The site on this DUF3102 domain-containing protein poses a problem of mixed chemistry. Its largely helical surface sets basic and acidic side chains beside small nonpolar patches, so a binder must pair charges and cover hydrophobic groups within the same footprint. Here the binder is an antibody Fv, with a heavy chain (HC) and a light chain (LC).

Target: MVKNADGLDLDALLDQIEKEMKQAPEQKQWAMNHCLAEIGIRHPEFRKRAIGIGERLAVLIDYPASPGCTPPYAPVWITEMVRRREETGRP

Starting design: VH: EVQLVESGGGLVQPGGSLRLSCAASGYTFIIYYINWVRQAPGKGLEWVGRIYPKDGKTQYSGKFKGRFTISADTSKNTAYLQMNSLRAEDTAVYYCARAGYLDYPEIDVWGQGTLVTVSS VL: DIQMTQSPSSLSASVGDRVTITCRSSQSVLYSNGTNYLEWYQQKPGKAPKLLIYKASTLESGVPSRFSGSGSGTDFTLTISSLQPEDFATYYCFQDLSLPLTFGQGTKVEIK

Predicted starting complex, target first:
């Protein structure tokens, strides 16, 4: 759906992910993990928290990446995408 | 529980070599820096260098370049500090310490340290 | 290299005192994104350092609220609003903006 850019919505989403993602059915778990990663990639002020949630929940921690792809484990996904942005965005 | 445990310290003669280990657990080893920081007896903290285990890149304080080498084994979640050509002034407690990447570079977890004594 | 100079090198204080420690960097640690890459660490004898404050003013989780950090650019202050017996330690500032990463020389806080 349409993403809300307000920080208050992101706080609530992260709270919900932390509470519910570990126990969610598989398809919902993938969607919540994607949301967690997107929040951490796009929002520096939430990045530390998003990585922490991913590490505590360990969702998809062992899921293998295809060659040339980033693993779906949110802590690695977030960090790799941030690293790529910094390599391309630095003067 | 995030933990860092140093080992490999001891007594060594001047000119000798020693390798320290830093065993990490409880977190995603490859996406955090491992720093080495030392403290001579009664003195302050001194940054030695760091490694980012995912890509193996290292940075060093210029004081140690050429004598000390930092490495990591991602299969063992372990970082290493290889010290060569040791001198008496290298006598210190050596800490390994975790820091985040880029936006959160602060050191947030320390090991307990391992003592290296360089003496004749 | 960015040199970090703390003041004072040592101080004596009583339980309940307000304590202020300053840290001056030889170059700005303020990055273009508005963040000061400056930390405060506490170290007790025989123990590893402990993170108190990061990014100049953000309190680390689990650190008592009597600790606060302020300042920007080159001048920073750690304040302990009401000194407790467990706060007698050595305090270090640390910059992580620019390589090599550097600590201040430390400030020892002792019982009066």
């Amino acid at each position: 759906m349409v993403k809300n850019a307000d920080g208050l919505d992101l706080d609530a989403l992260l709270d919900q992910i932390e509470k519910e993602m570990k126990q969610a059915p598989e398809q919902k778990q993938w969607a919540m993990n994607h949301c967690l990663a997107e929040i951490g990639i796009r929002h520096p002020e939430f990045r530390k928290r998003a990585i922490g949630i991913g590490e505590r929940l360990a969702v998809l921690i062992d899921y293998p990446a295809s060659p040339g792809c980033t693993p779906p484990y949110a802590p690695v996904w977030i960090t790799e995408m941030v690293r790529r942005r910094e390599e391309t965005g630095r003067p | 529980e995030v933990q860092l445990v140093e080992s490999g310290g001891g007594l060594v003669q001047p000119g000798g070599s020693l390798r320290l280990s830093c065993a990490a657990s409880g977190y995603t080893f490859i996406i955090y820096y491992i720093n080495w920081v030392r403290q001579a007896p009664g003195k302050g903290l001194e940054w030695v260098g760091r490694i980012y285990p995912k890509d193996g890149k290292t940075q060093y304080s210029g004081k140690f370049k050429g004598r000390f080498t930092i490495s990591a084994d991602t299969s063992k979640n372990t970082a290493y500090l290889q010290m060569n050509s040791l001198r008496a002034e290298d006598t210190a407690v050596y800490y390994c310490a975790r820091a985040g990447y880029l936006d959160y570079p602060e050191i947030d977890v320390w090991g307990q340290g391992t003592l290296v004594t360089v003496s004749s | 290299d960015i040199q970090m100079t703390q003041s004072p090198s040592s101080l004596s204080a009583s339980v309940g005192d307000r304590v202020t420690i300053t840290c001056r960097s030889s170059q700005s640690v303020l990055y273009s994104n508005g963040t000061n890459y400056l930390e405060w660490y506490q170290q007790k004898p025989g123990k590893a350092p402990k993170l108190l404050i990061y990014k100049a003013s953000t309190l680390e989780s689990g650190v008592p609220s009597r600790f606060s950090g302020s300042g920007s650019g080159t001048d920073f202050t750690l304040t302990i609003s009401s000194l407790q017996p467990e706060d007698f330690a050595t305090y270090y500032c640390f910059q992580d903006l620019s390589l090599p990463l550097t600590f201040g020389q430390g400030t020892k806080v002792e019982i009066k």

All structures and binding effects here are computed predictions, not laboratory measurements. Numbering runs sequentially along each chain, without an antibody numbering scheme. Binder residues carry HC or LC, and unprefixed residues belong to the target. The starting design is the current lead until a variant outperforms it, and only then are mutations carried forward.

## HC T28A + I30L

With HC T28A + I30L, the binder is predicted to grip the target far worse. HC T28, in CDR-H1, hydrogen-bonds to target E55 and Y73 and rests against Y73, whereas HC I30 only grazes V76. The variant has no reliable pose. Losing the threonine hydroxyl is a plausible cause, though the mutations are not separated.

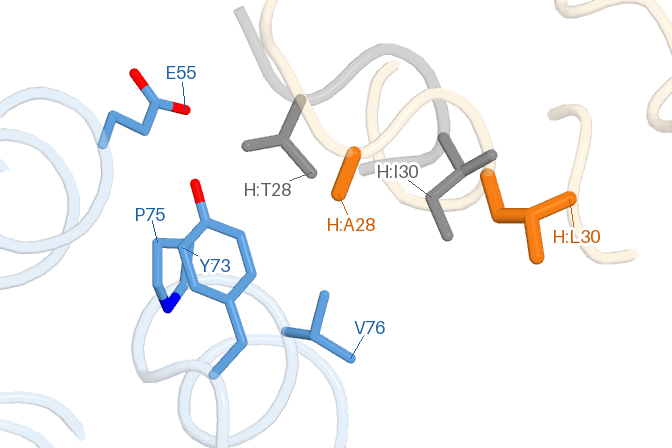
HC T28A + I30L near target E55, Y73, P75 and V76, with old side chains gray, new ones orange and target residues blue. In every panel, a dashed line is a polar contact in that particular model; the text goes by what most predictions agree on, which may be fewer bonds.

## HC Y27F

The HC Y27F variant, modelled with the target, seems no different as a binder. Either ring makes only glancing contact with target E55, suggesting that the hydroxyl contributes little.

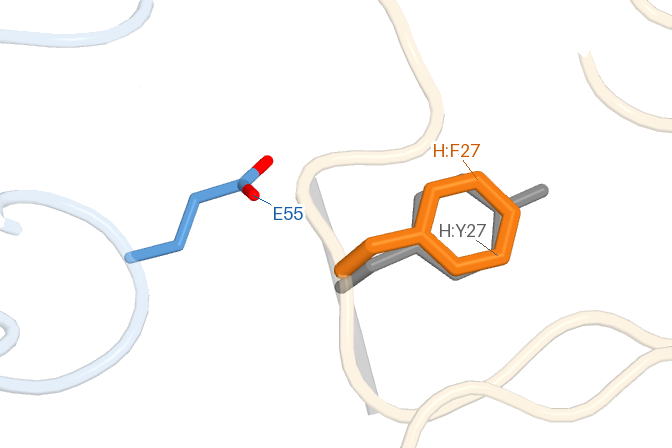
HC Y27F beside target E55.

## HC A99E + E106P + LC N36D

Next comes HC A99E + E106P + LC N36D, predicted to bind much more weakly than the current lead. HC E106, in CDR-H3, forms a salt bridge with target K48, while the other positions have no lasting contact. Proline cannot pair with lysine and may distort the loop, but without a dependable pose this remains inference.

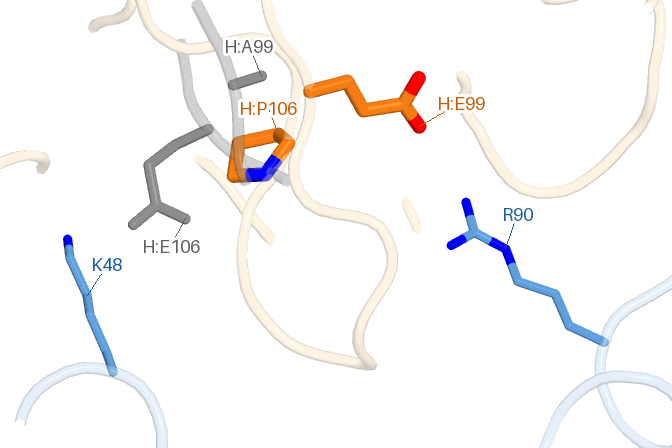
HC E106P and A99E with target K48 and R90.

## HC A99S + Y101G + L102F

Following HC A99S + Y101G + L102F, the modelled complex is more stable, and this variant becomes the current lead. HC G101 gives up the tyrosine's packing on target T79 and R83, HC F102 only brushes E86 where leucine packed, and HC 99 stays out of contact.

Elsewhere, HC Y52 now lies against R83, HC Y104 trades a hydrogen bond to the P44 backbone for packing on R47, and HC D103 approaches the like-charged E86. Perhaps CDR-H3 settles into a better overall fit, but no single mutation can be credited.

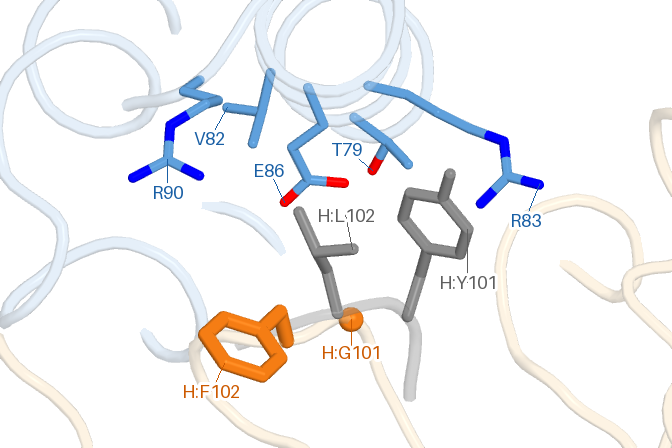
HC L102F and Y101G with target T79, V82, R83, E86 and R90.

## HC Y27F + LC Y54I

With HC Y27F + LC Y54I, the binder is expected to grip better, and both mutations join the lead. HC F27 still skims target E55, and framework position LC 54 has no steady contact before or after, so the contacts do not explain the gain. HC Y27F was neutral alone, which hints at LC Y54I, although that comparison used a different background.

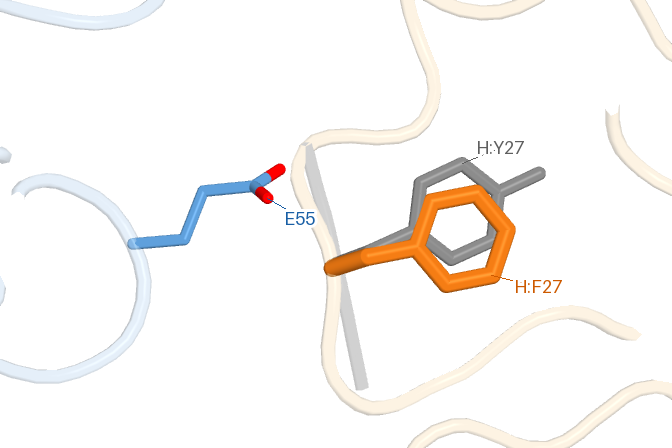
HC Y27F next to target E55.

## HC Y32E

Modelled in complex, the HC Y32E variant appears a far weaker binder. HC Y32 both hydrogen-bonds to target E55 and packs against it. Glutamate removes the ring and would bring one carboxylate toward another, which may be why no convincing pose emerges.

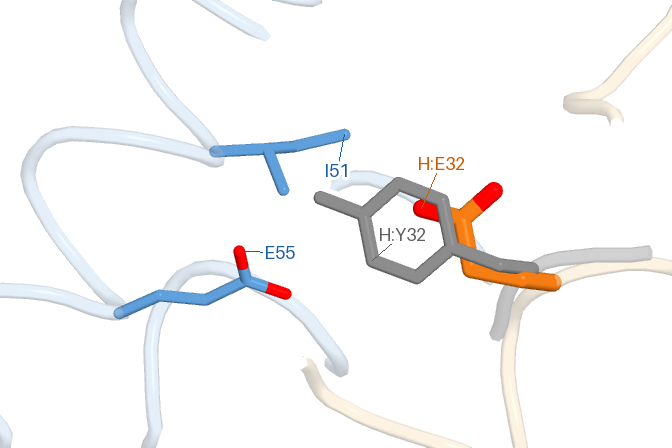
HC Y32E with target I51 and E55.

## HC I31T

HC I31T is computed to bind far more weakly than the current lead. The isoleucine covers target P75, V76 and T79, whereas threonine keeps V76 and T79 but loses P75. HC T28 also stops packing on Y73, while HC K54 gains contact with E80. A smaller, more polar side chain probably covers this nonpolar patch too poorly.

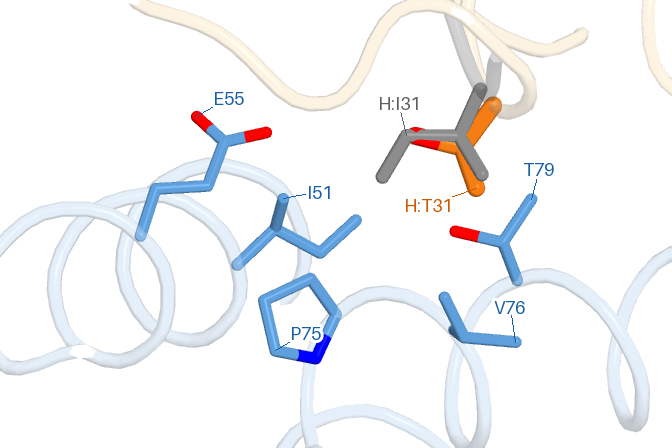
HC I31T among target I51, E55, P75, V76 and T79.

## HC I30Q

After HC I30Q, the predicted complex is about equally stable, so the lead is unchanged. The isoleucine has no persistent contact here, and glutamine just reaches target V76. Unlike its neighbour HC 31, this peripheral position seems to tolerate a polar residue.

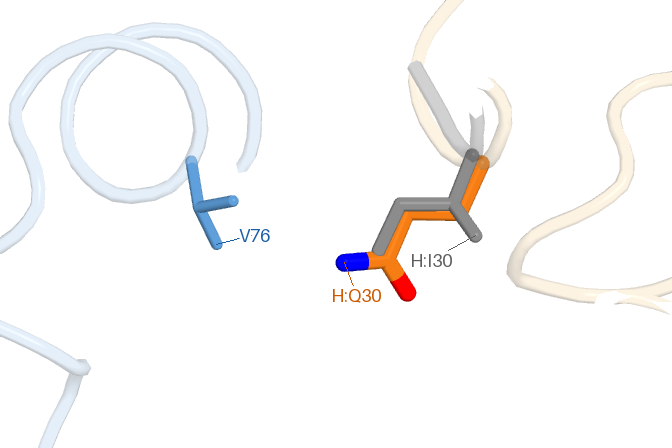
HC I30Q near target V76.

## HC Y33F + D103Y + D108N

With HC Y33F + D103Y + D108N, the predicted grip is much worse. HC Y103 packs on target P44 and R47 but lacks the aspartate's salt bridge to R47. HC N108 likewise reduces a salt bridge with K48 to a faint touch. HC 33 grazes R83 either way, and HC K54 gains packing on E80. Removing acids from this basic patch likely outweighs relieving the repulsion between HC D103 and E86.

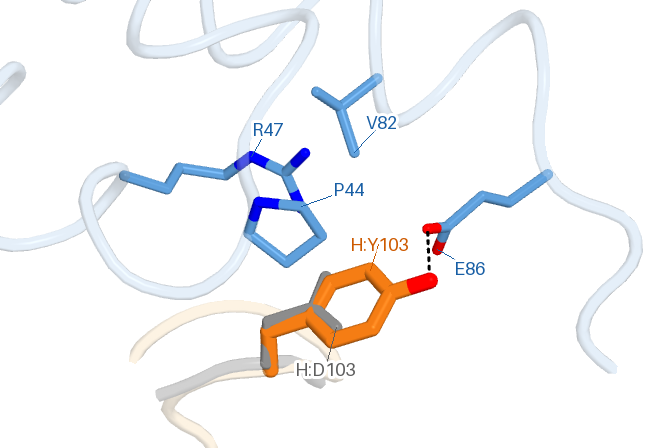
HC D103Y with target P44, R47, V82 and E86.

## HC Y32Q + Y33F + D103E

The HC Y32Q + Y33F + D103E variant looks a much weaker binder in the model, with no trustworthy pose. Glutamine removes the HC Y32 ring from target E55, and HC 33 had only marginal contact with R83. Glutamate preserves the charge facing R47 but extends it by a methylene. Lost packing or misplaced charge could each contribute.

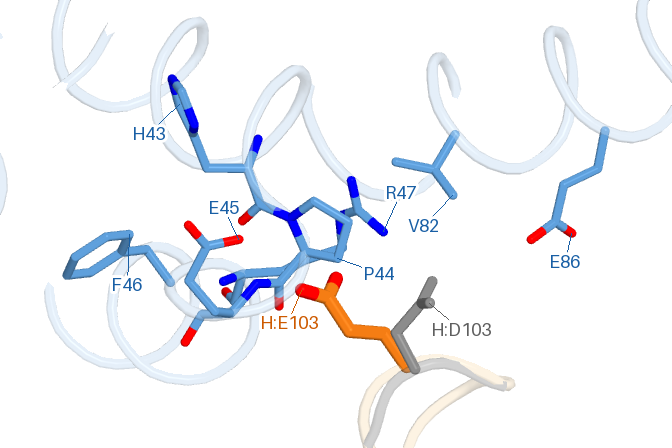
HC D103E, with the variant overlaid on the earlier design's pose, near target P44, R47, V82 and E86.

## HC Y52F

HC Y52F is predicted to bind more strongly than the current lead and replaces it. In CDR-H2, both rings pack on target R83, so the contacts show no clear reason. An aromatic face suits arginine, and dropping a hydroxyl with no target hydrogen bond may lower the cost of shedding water.

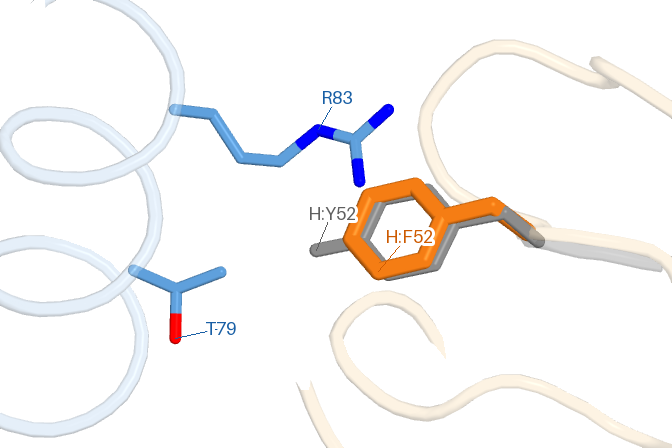
HC Y52F with target T79 and R83.

## HC D55E + D103G

Following HC D55E + D103G, the computed complex is far less stable. HC E55 keeps the aspartate's salt bridge to target R83 and adds packing, but nears the acidic E87, while HC K57 approaches the like-charged R83. HC G103 loses the R47 salt bridge and scarcely meets P44 or R47. A new backbone hydrogen bond from HC F102 to R47 and a salt bridge from LC E60 to K48 apparently cannot compensate.

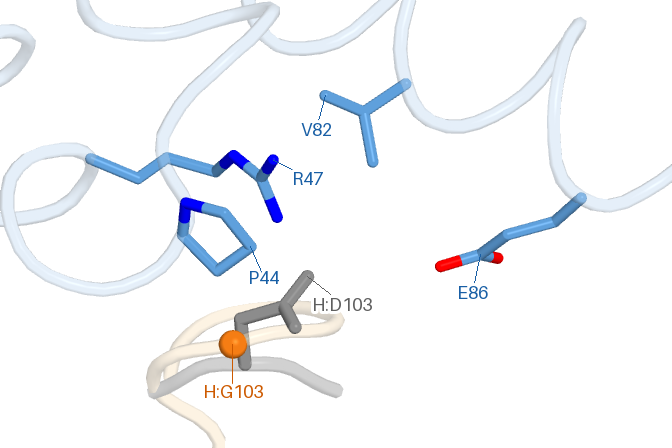
HC D103G with target P44, R47, V82 and E86.

## HC Y104E

With HC Y104E, the modelled binder grips worse. The tyrosine spans target R47, K48 and I51. Glutamate still packs on R47 and adds a salt bridge there, but leaves K48 and I51, while HC F52 picks up T79. Even beside basic residues, broad aromatic packing seems worth more here than another ion pair.

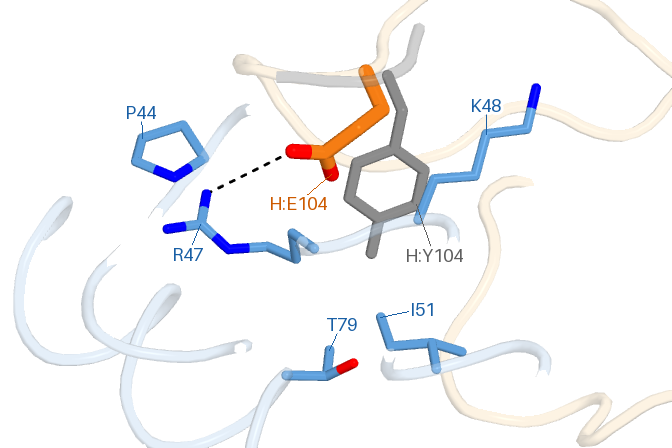
HC Y104E among target P44, R47, K48, I51 and T79.

## HC I30F + D103W + Y104F

In the modelled complex, HC I30F + D103W + Y104F seems a far weaker binder. HC F30 packs on target V76, which HC I31 now loses. HC W103 lies against R47 and V82 without a salt bridge, and HC F104 retains K48 and I51 but not R47. HC F102 gains packing on R83 and E86, and LC E60 pairs with K48. Added aromatic bulk appears a poor substitute for the original pairings, though the blame cannot be apportioned.

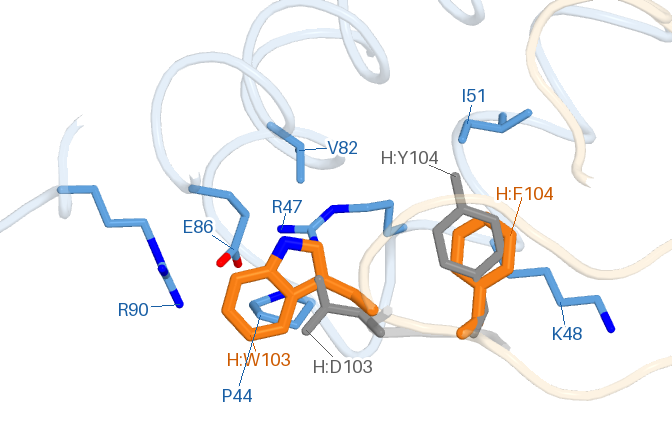
HC D103W and Y104F with target P44, R47, K48, I51, V82 and E86.

## HC D103E + E106M

HC D103E + E106M is expected to bind much more weakly than the current lead. Methionine cannot form the HC E106 salt bridge to target K48, and the longer acid at HC 103 may fit poorly between R47 and E86. The pose is too uncertain to distinguish these explanations.

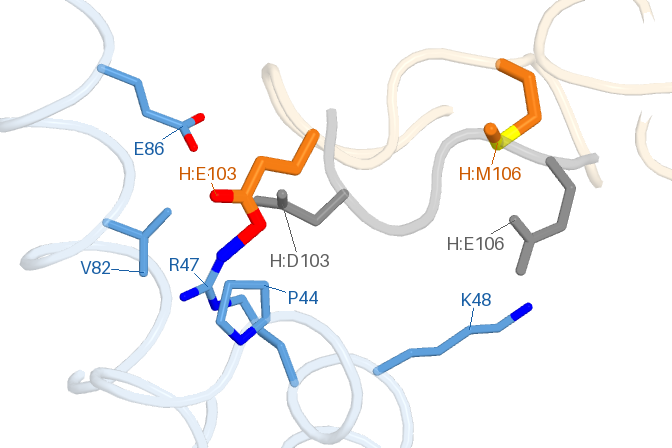
HC D103E + E106M with target P44, R47, K48, V82 and E86.

## What the target wants

The best design carries HC Y27F + Y52F + A99S + Y101G + L102F + LC Y54I. It has a confidently modelled interface and is predicted to bind far better than the start.

Final design: VH: EVQLVESGGGLVQPGGSLRLSCAASGFTFIIYYINWVRQAPGKGLEWVGRIFPKDGKTQYSGKFKGRFTISADTSKNTAYLQMNSLRAEDTAVYYCARSGGFDYPEIDVWGQGTLVTVSS VL: DIQMTQSPSSLSASVGDRVTITCRSSQSVLYSNGTNYLEWYQQKPGKAPKLLIIKASTLESGVPSRFSGSGSGTDFTLTISSLQPEDFATYYCFQDLSLPLTFGQGTKVEIK

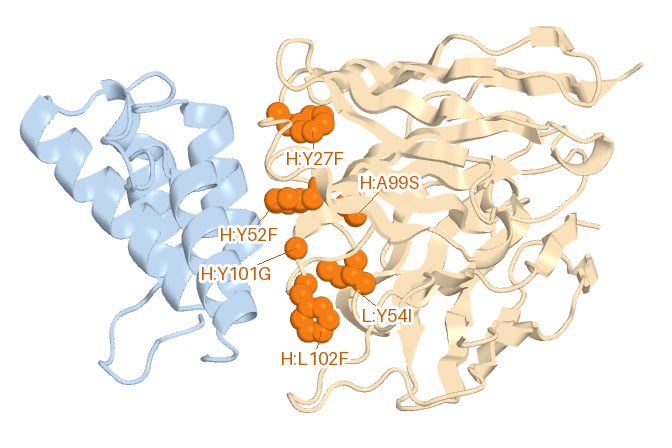
The whole final complex, with the target pale blue, the binder pale orange and side chains that differ from the start as orange spheres.

The predictions favor a heavy-chain interface that combines packing with well-placed charges. In CDR-H1, keep the hydrogen-bonding HC T28 and aromatic HC Y32 at target E55, and hydrophobic HC I31 over P75, V76 and T79. In CDR-H2, phenylalanine at HC 52 suits R83, alongside salt bridges from HC D55 to R83 and HC K54 to E80.

In CDR-H3, they favor HC Y104 across R47, K48 and I51, with HC D103 facing R47 and the acids HC E106 and D108 facing K48. Every variant altering these acids fares far worse, although each also carries other mutations. Avoid removing those charges, making HC 31 smaller and polar, or exchanging the rings at HC 32 and HC 104 for acids.